# A nanobody against a MerR-type helix-turn-helix protein

Our target is an HTH merR-type domain-containing protein from Actinomycetota, and the sequence may represent just one of its domains. The site is mostly helical, with a contribution from the N-terminal loop.

Target sequence: MYDEPVYMISVAAKLAGMHPQTLRIYERKKLIDPKRTQGSTRLYSQRDVDRLKLIQMLTQGLGVNLAGVVKIFELQDEIEELQGLMEALQKQTAKLRGALDEELGKIQQSALVPMRRGELVLRKEKC

We begin with a nanobody of 113 residues: EVQLVESGGGVVQPGGSLRLSCVASRIIFSIFLMAWYRQTPGNQRDWLATIILGEYKYYADSVKGRFTVSRDNAKNTVYLQMNSLRPEDTALYYCRDALRDYWGQGTLVTVSS

Co-folded model of the target and the binder:
């Protein structure tokens, strides 16, 4: 529903408070990506309309030109990539902790005197 | 992945007020765009308000003058202050990172006597 492409360019432009020509410019700059019918008619979703309103807030409200809007979107993509790298590192750290716990378990099983894992870890961190 | 958690919903009488909160679960908070939406059953999500850079605030006509969006960067939190609530404001309220398209799970607001 929100992502359903249902609006013709004239309706989408009216909902966004823009001229249809502006929507075509934004499509050329890859700021929006409307779906096309078999007859190559552009259809816009409510998501597309909200994105058009967002671009208008940036351009007319904050005074950012279109090159600046493109850069804002690029910077947000870079932030998301960095967050993904952080998640990958967190997953790798959890995997290494799991492997350490397994090895400590092997040491406990091969030793005649039991050891607690928390005590071993704390001593290594202090030393 | 950013997770957004809304809170502050509840039951309130007409004319009452509520403050909704939206907390980002990551250290990095979107510096550009946060938005509030609401949804009633069988309908699309309706845009309500957007806050850009913590300063530039935009509202839908249906809520202008009654709702105020704000941001506390130290708490990674965006707020929606809702005043003069009406029964038609009853909905599931969502926050969104509009550029990266992250949504919260929503918080329910019920306005009834």
């Amino acid at each position: 529903m929100y992502d359903e492409p249902v609006y013709m360019i004239s309706v989408a432009a009216k909902l966004a408070g823009m001229h249809p020509q502006t929507l075509r410019i934004y499509e050329r700059k890859k700021l929006i990506d409307p779906k096309r019918t078999q007859g190559s008619t552009r259809l816009y979703s409510q998501r597309d309309v909200d994105r058009l309103k967002l671009i208008q807030m940036l351009t007319q409200g904050l005074g950012v030109n279109l090159a600046g809007v493109v850069k804002i979107f690029e910077l947000q993509d870079e932030i998301e990539e960095l967050q993904g790298l952080m998640e990958a590192l967190q997953k790798q750290t959890a995997k290494l902790r799991g492997a350490l716990d397994e090895e400590l378990g092997k040491i406990q099983q091969s030793a005649l005197v039991p050891m607690r894992r928390g005590e071993l870890v704390l001593r290594k961190e202090k030393c | 992945e950013v997770q957004l958690v809304e809170s502050g919903g509840g039951v309130v009488q007409p004319g009452g007020s509520l403050r909704l909160s939206c907390v980002a679960s990551r250290i990095i908070f979107s510096i550009f765009l946060m938005a509030w939406y609401r949804q009633t059953p069988g309908n699309q999500r309706d845009w309500l308000a957007t806050i850009i850079l913590g300063e530039y605030k935009y509202y839908a006509d249906s809520v202008k003058g009654r709702f105020t969006v704000s941001r506390d960067n130290a708490k990674n939190t965006v707020y929606l202050q809702m005043n003069s609530l009406r029964p038609e404001d009853t909905a599931l309220y969502y926050c969104r990172d509009a550029l990266r398209d992250y949504w919260g799970q929503g918080t329910l607001v019920t306005v009834s006597s």

Numbering is sequential along each chain, so it differs from standard antibody schemes. Every structure and outcome here comes from computer prediction, and none has been measured at the bench.

At the outset, the binder's CDR2 lies against the target's Met57, Leu58 and Leu62. CDR3 stretches from the target's Tyr2 and Arg47 to Glu80 and Gln83, while CDR1 meets Leu54, Gln76 and Glu87. Each variant is built on the best design so far and compared with it. All mutations are in the binder.

## The CDR2 patch and the CDR3 loop

We start with I52P and R96F, and predicted affinity falls sharply. The binder's Ile52 rested against the target's Leu58 and Leu62, and its Arg96 hydrogen-bonded to Tyr2. The variant has no reliable pose. Proline may distort CDR2, and phenylalanine cannot donate that hydrogen bond, but we cannot separate the two effects.

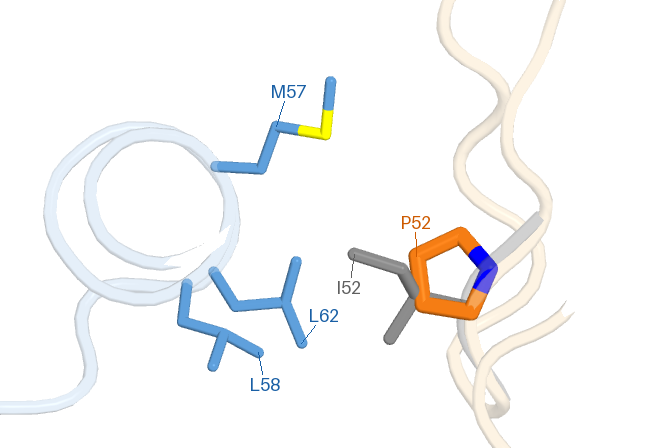
I52P, laid onto the earlier pose by the target's Met57, Leu58 and Leu62, with the old side chain gray, the new one orange and target residues blue. Dashes in these pictures mark polar contacts in a single prediction; the text follows the consensus of the predictions, so the two can differ.

With L99I and R100K in CDR3, predicted affinity holds steady. Ile99 keeps leucine's contacts with the target's Phe73 and Gln76, leaves Leu54, and adds a backbone hydrogen bond to Arg51. Lys100 gives up arginine's hydrogen bond to the target's Gln83 for salt bridges to Asp77 and Glu80. Gains and losses may cancel, and we keep neither mutation.

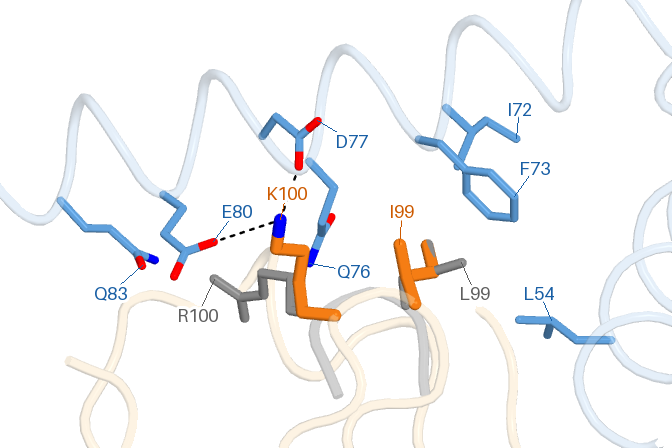
L99I and R100K with the target's Leu54, Phe73, Gln76, Asp77 and Glu80.

S30R with Y58R brings a steep fall in predicted affinity. The binder's Ser30 only grazed the target's Gln76, while Tyr58 lay against Met57. Arginine may suit that greasy patch poorly, though with both changed and no dependable pose, this is a guess.

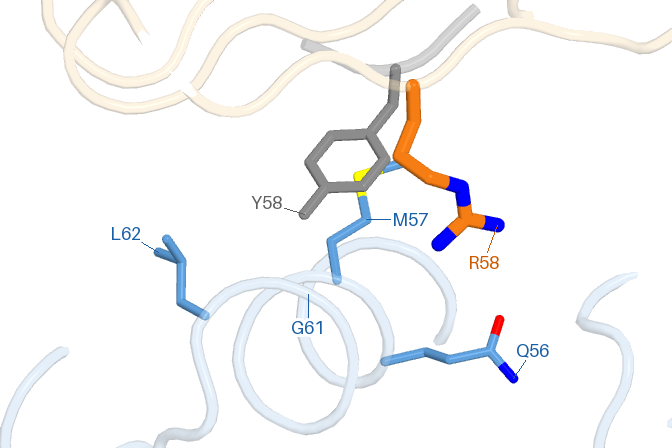
Y58R near the target's Gln56, Met57, Gly61 and Leu62.

Pair Y56S with L99I, and predicted affinity falls. The binder's Tyr56 covered the target's Leu62, and Leu99 met Leu54, Phe73 and Gln76. Again the pose is uncertain. Since Ile99 was tolerated alongside Lys100, losing the aromatic ring is the likelier cause.

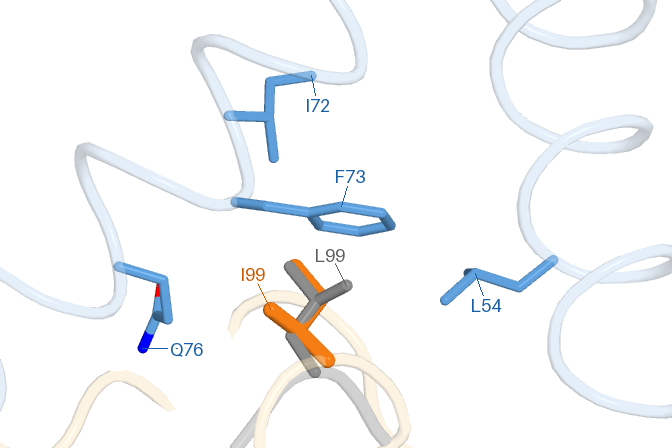
L99I among the target's Leu54, Ile72, Phe73 and Gln76.

Y58T and D101N leave predicted affinity about level. Thr58 lets go of the target's Met57, and neutral Asn101 loses aspartate's salt bridge to Arg47. The binder also shifts, bringing its Phe29 onto the target's Gln76 and its Phe32 onto Leu54, which may compensate. We stay with the starting design.

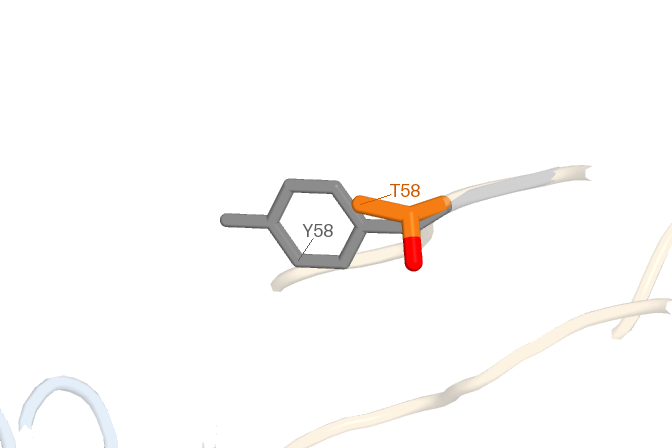
Y58T, with the old binder laid onto the new pose and no target residue close enough to draw.

## CDR1 beside Gln83, CDR2 beside Met57

Now take I28G and S30N in CDR1: predicted affinity rises. Ile28 only brushed the target's Ile79, Gln83 and Met86, whereas Gly28 makes a backbone hydrogen bond to Gln83. Asn30, like serine, stays at the fringe. Glycine may let the loop settle more comfortably, although this pair cannot show which mutation matters. Both go forward in the best design so far.

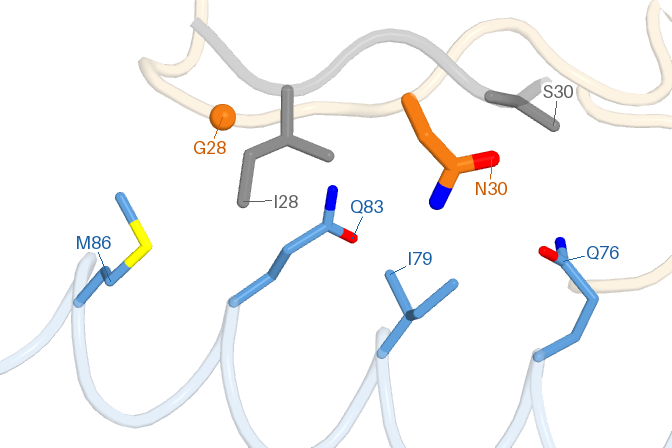
I28G and S30N beside the target's Gln76, Ile79, Gln83 and Met86.

G28I restores the isoleucine alone, and predicted affinity falls, so glycine itself contributes. Yet Ile28 keeps the backbone hydrogen bond to the target's Gln83 and even adds packing against Met86. These contacts don't explain the loss. Glycine's backbone freedom might, and farther away the binder's Tyr58 also slips off the target's Leu62.

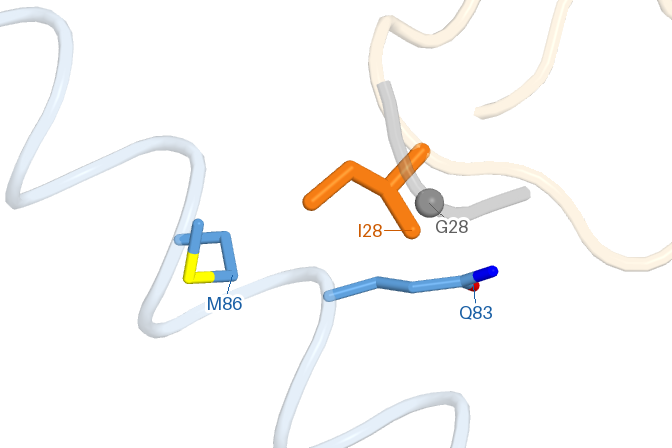
G28I next to the target's Gln83 and Met86.

Predicted affinity also falls with Y58V. In the best design so far, the binder's Tyr58 touches the target's Met57 and Leu62 and hydrogen-bonds to the Met57 backbone. Valine, shorter and without a hydroxyl, retains only the Met57 packing. Tyrosine's reach seems useful in this pose; the threonine tolerated earlier came with another mutation and a shifted binder.

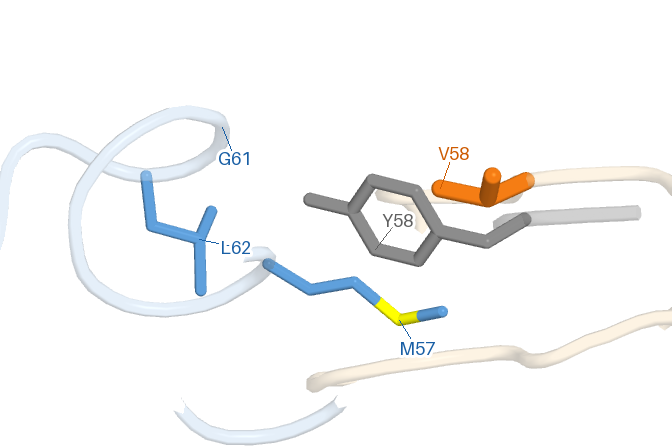
Y58V facing the target's Met57, Gly61 and Leu62.

For N30S with L33T, predicted affinity hardly moves. The binder's Asn30 skimmed the target's Gln76, Ile79 and Gln83, and Leu33 skimmed Leu54 and Gln76. Ser30 now just reaches Gln83, and Thr33 just reaches Leu54, so there was probably little to lose. Neither is kept.

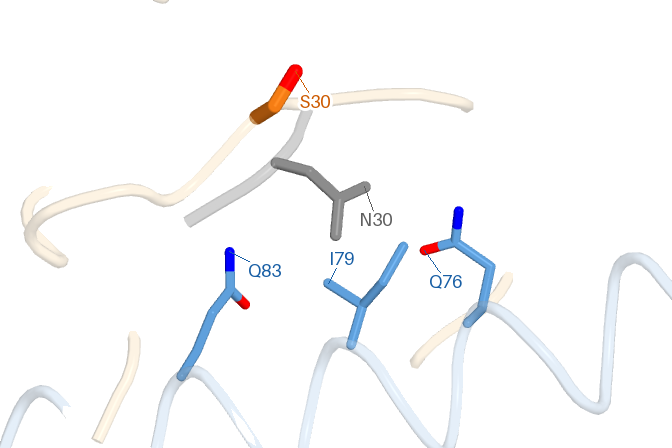
N30S near the target's Gln76, Ile79 and Gln83.

G28R makes predicted affinity fall. The backbone hydrogen bond to the target's Gln83 disappears, and arginine finds no lasting partner. Both a branched hydrophobic residue and a long charged one trail glycine here, suggesting that the loop prefers no side chain at this position.

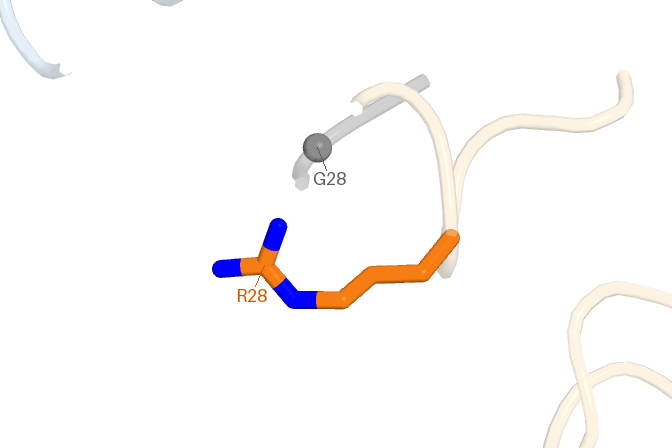
G28R, with the old binder laid onto the new pose and no target residue near enough to show.

Back in CDR2, I52M produces a large fall in predicted affinity. Methionine keeps isoleucine's contacts with the target's Leu58 and Leu62 and adds Met57. Elsewhere, however, the binder's Tyr58 leaves Leu62, and its Arg100 loses a salt bridge to Glu80 that the best design so far makes. A longer, more flexible side chain may seat the binder differently, so hydrophobicity alone seems insufficient.

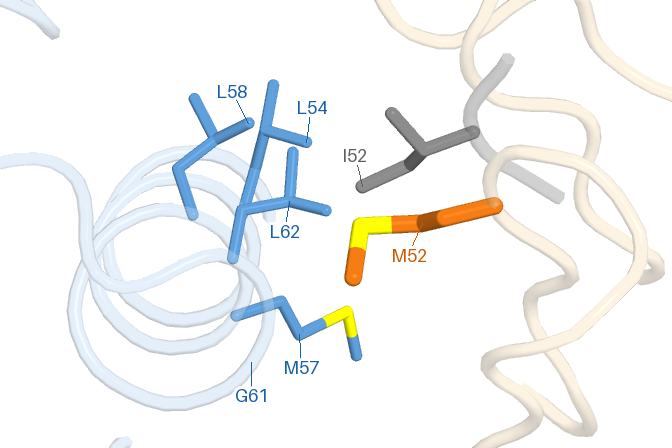
I52M against the target's Leu54, Met57, Leu58, Gly61 and Leu62.

## CDR1 and CDR3 around Gln76

When N30V joins R100K, predicted affinity falls. Val30 loses asparagine's light contacts with the target. Lys100 leans on the target's Gln76 but lacks the salt bridge that arginine made to Glu80. Either change could be responsible.

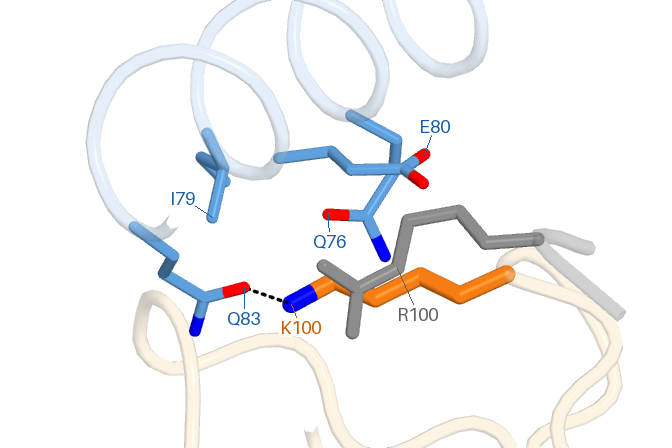
R100K with the target's Gln76, Ile79, Glu80 and Gln83.

L33N and A98K send predicted affinity far down, leaving no trustworthy pose. The binder's Leu33 and Ala98 both sat at the edge of the target's Leu54. Threonine was tolerated at position 33, so polarity there is an incomplete explanation. A long, charged lysine beside Leu54 may be the greater problem.

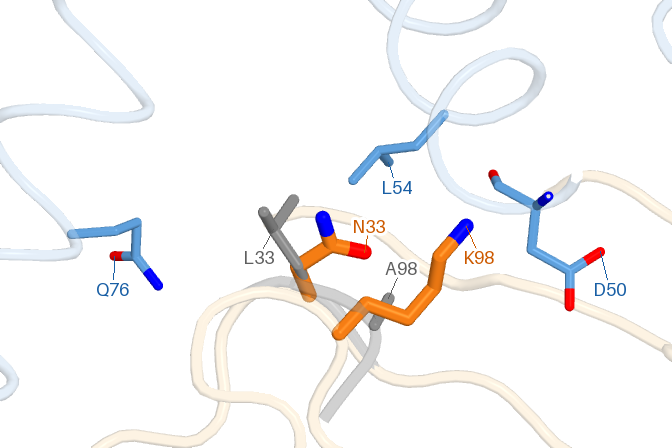
L33N and A98K, laid onto the earlier pose near the target's Asp50, Leu54 and Gln76.

Predicted affinity falls heavily with F32L and D101R. Leu32 loses phenylalanine's contact with the target's Gln76. Arg101 puts a positive charge where aspartate paired with the target's Arg47, and scarcely reaches it. Neutral asparagine was tolerated in an earlier pair, so the reversed charge, the missing ring or both may matter more than the salt bridge itself.

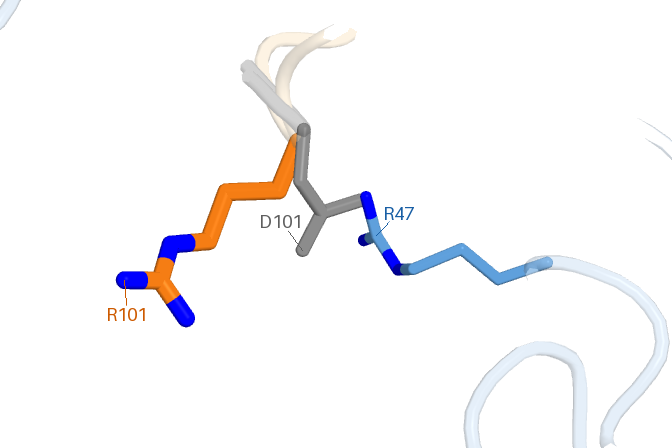
D101R beside the target's Arg47.

Next is R100K on its own, and predicted affinity rises. Arginine paired with the target's Glu80; lysine bridges both Asp77 and Glu80 and lies along Gln76. Its compact charged tip may fit better between these acids. The earlier pairs containing it showed no gain, so the benefit appears to depend on the surrounding sequence. Lys100 joins the best design so far.

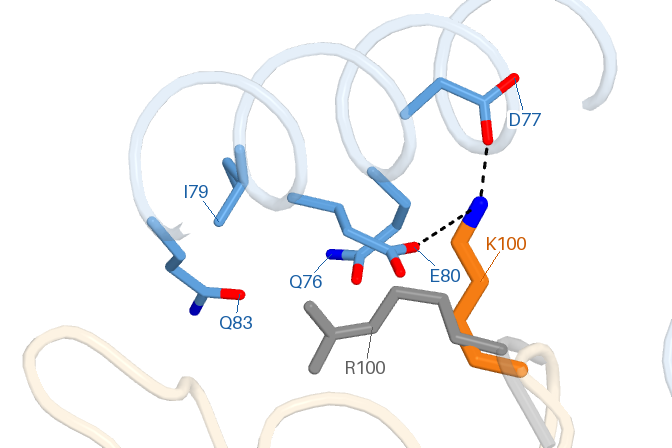
R100K near the target's Gln76, Asp77, Ile79, Glu80 and Gln83.

With Y58K and L99I, predicted affinity falls. Lys58 keeps tyrosine's contact with the target's Met57 but loses Gly61 and Leu62. Ile99 holds Phe73 and Gln76 but leaves Leu54, and the binder's Lys100 loses its salt bridge to Glu80. Thinner hydrophobic coverage on either side could contribute.

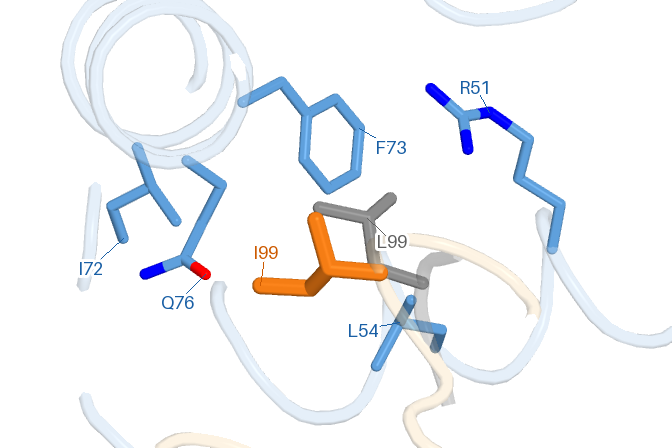
L99I with the target's Arg51, Leu54, Ile72, Phe73 and Gln76.

Combine L33F with L99I, and predicted affinity rises. Leu33 by now rested on the target's Gln76, and the larger Phe33 reaches Ile72 too. This time Ile99 preserves leucine's contacts with Leu54, Phe73 and Gln76. The binder's Arg26 gains a salt bridge to the target's Glu80, while Lys100 loses Asp77. The ring plausibly fills spare room, but neither mutation is tried alone, and both go forward.

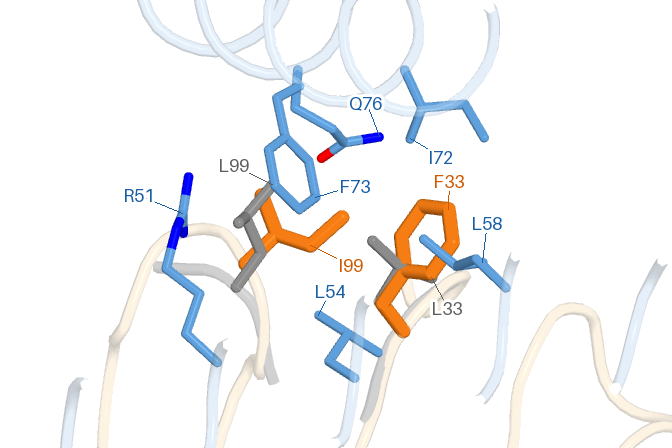
L33F and L99I among the target's Leu54, Leu58, Ile72, Phe73 and Gln76.

## The whole interface

That variant is the best overall, carrying I28G, S30N, L33F, L99I and R100K. Its predicted affinity is far above the starting design's, and its interface is modelled with confidence.

Final sequence: EVQLVESGGGVVQPGGSLRLSCVASRIGFNIFFMAWYRQTPGNQRDWLATIILGEYKYYADSVKGRFTVSRDNAKNTVYLQMNSLRPEDTALYYCRDAIKDYWGQGTLVTVSS

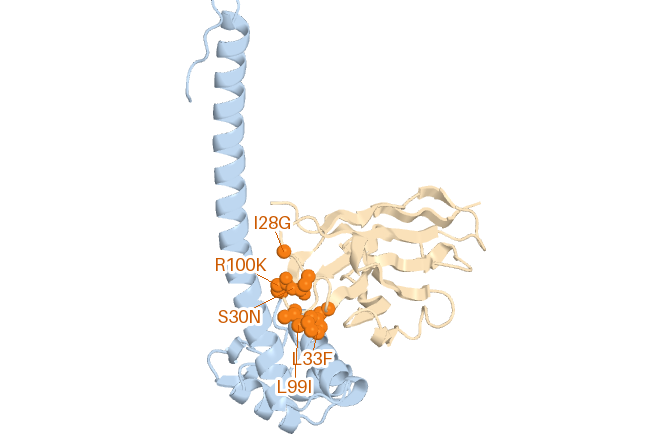
The final complex, with the target pale blue, the binder pale orange and side chains that differ from the start as orange spheres.

So what does this target want? The predictions favor well-fitted hydrophobic cover. Against the target's Met57, Leu58 and Leu62, that means the binder's branched Ile52 and aromatic Tyr56 and Tyr58, supported by framework Trp47. Against Leu54, Ile72, Phe73 and Gln76, it means Phe33 together with an aliphatic residue at 99.

Around these patches, the predictions favor glycine at binder position 28, beside the target's Gln83, and a small polar residue at 30. Lysine is favored at 100, near the target's acidic Asp77 and Glu80, although in the final model it is Arg26 that pairs with Glu80 and Glu87. The binder's Asp101 complements the target's Arg47, and Arg96 and Tyr37 hydrogen-bond to Tyr2.

The clearest things to avoid, each tried singly, are bulky residues at binder position 28, methionine at 52 and valine at 58. With less certainty, because they come in pairs, the predictions also disfavor proline at 52, serine at 56, and positive charge at 58, 98 or 101.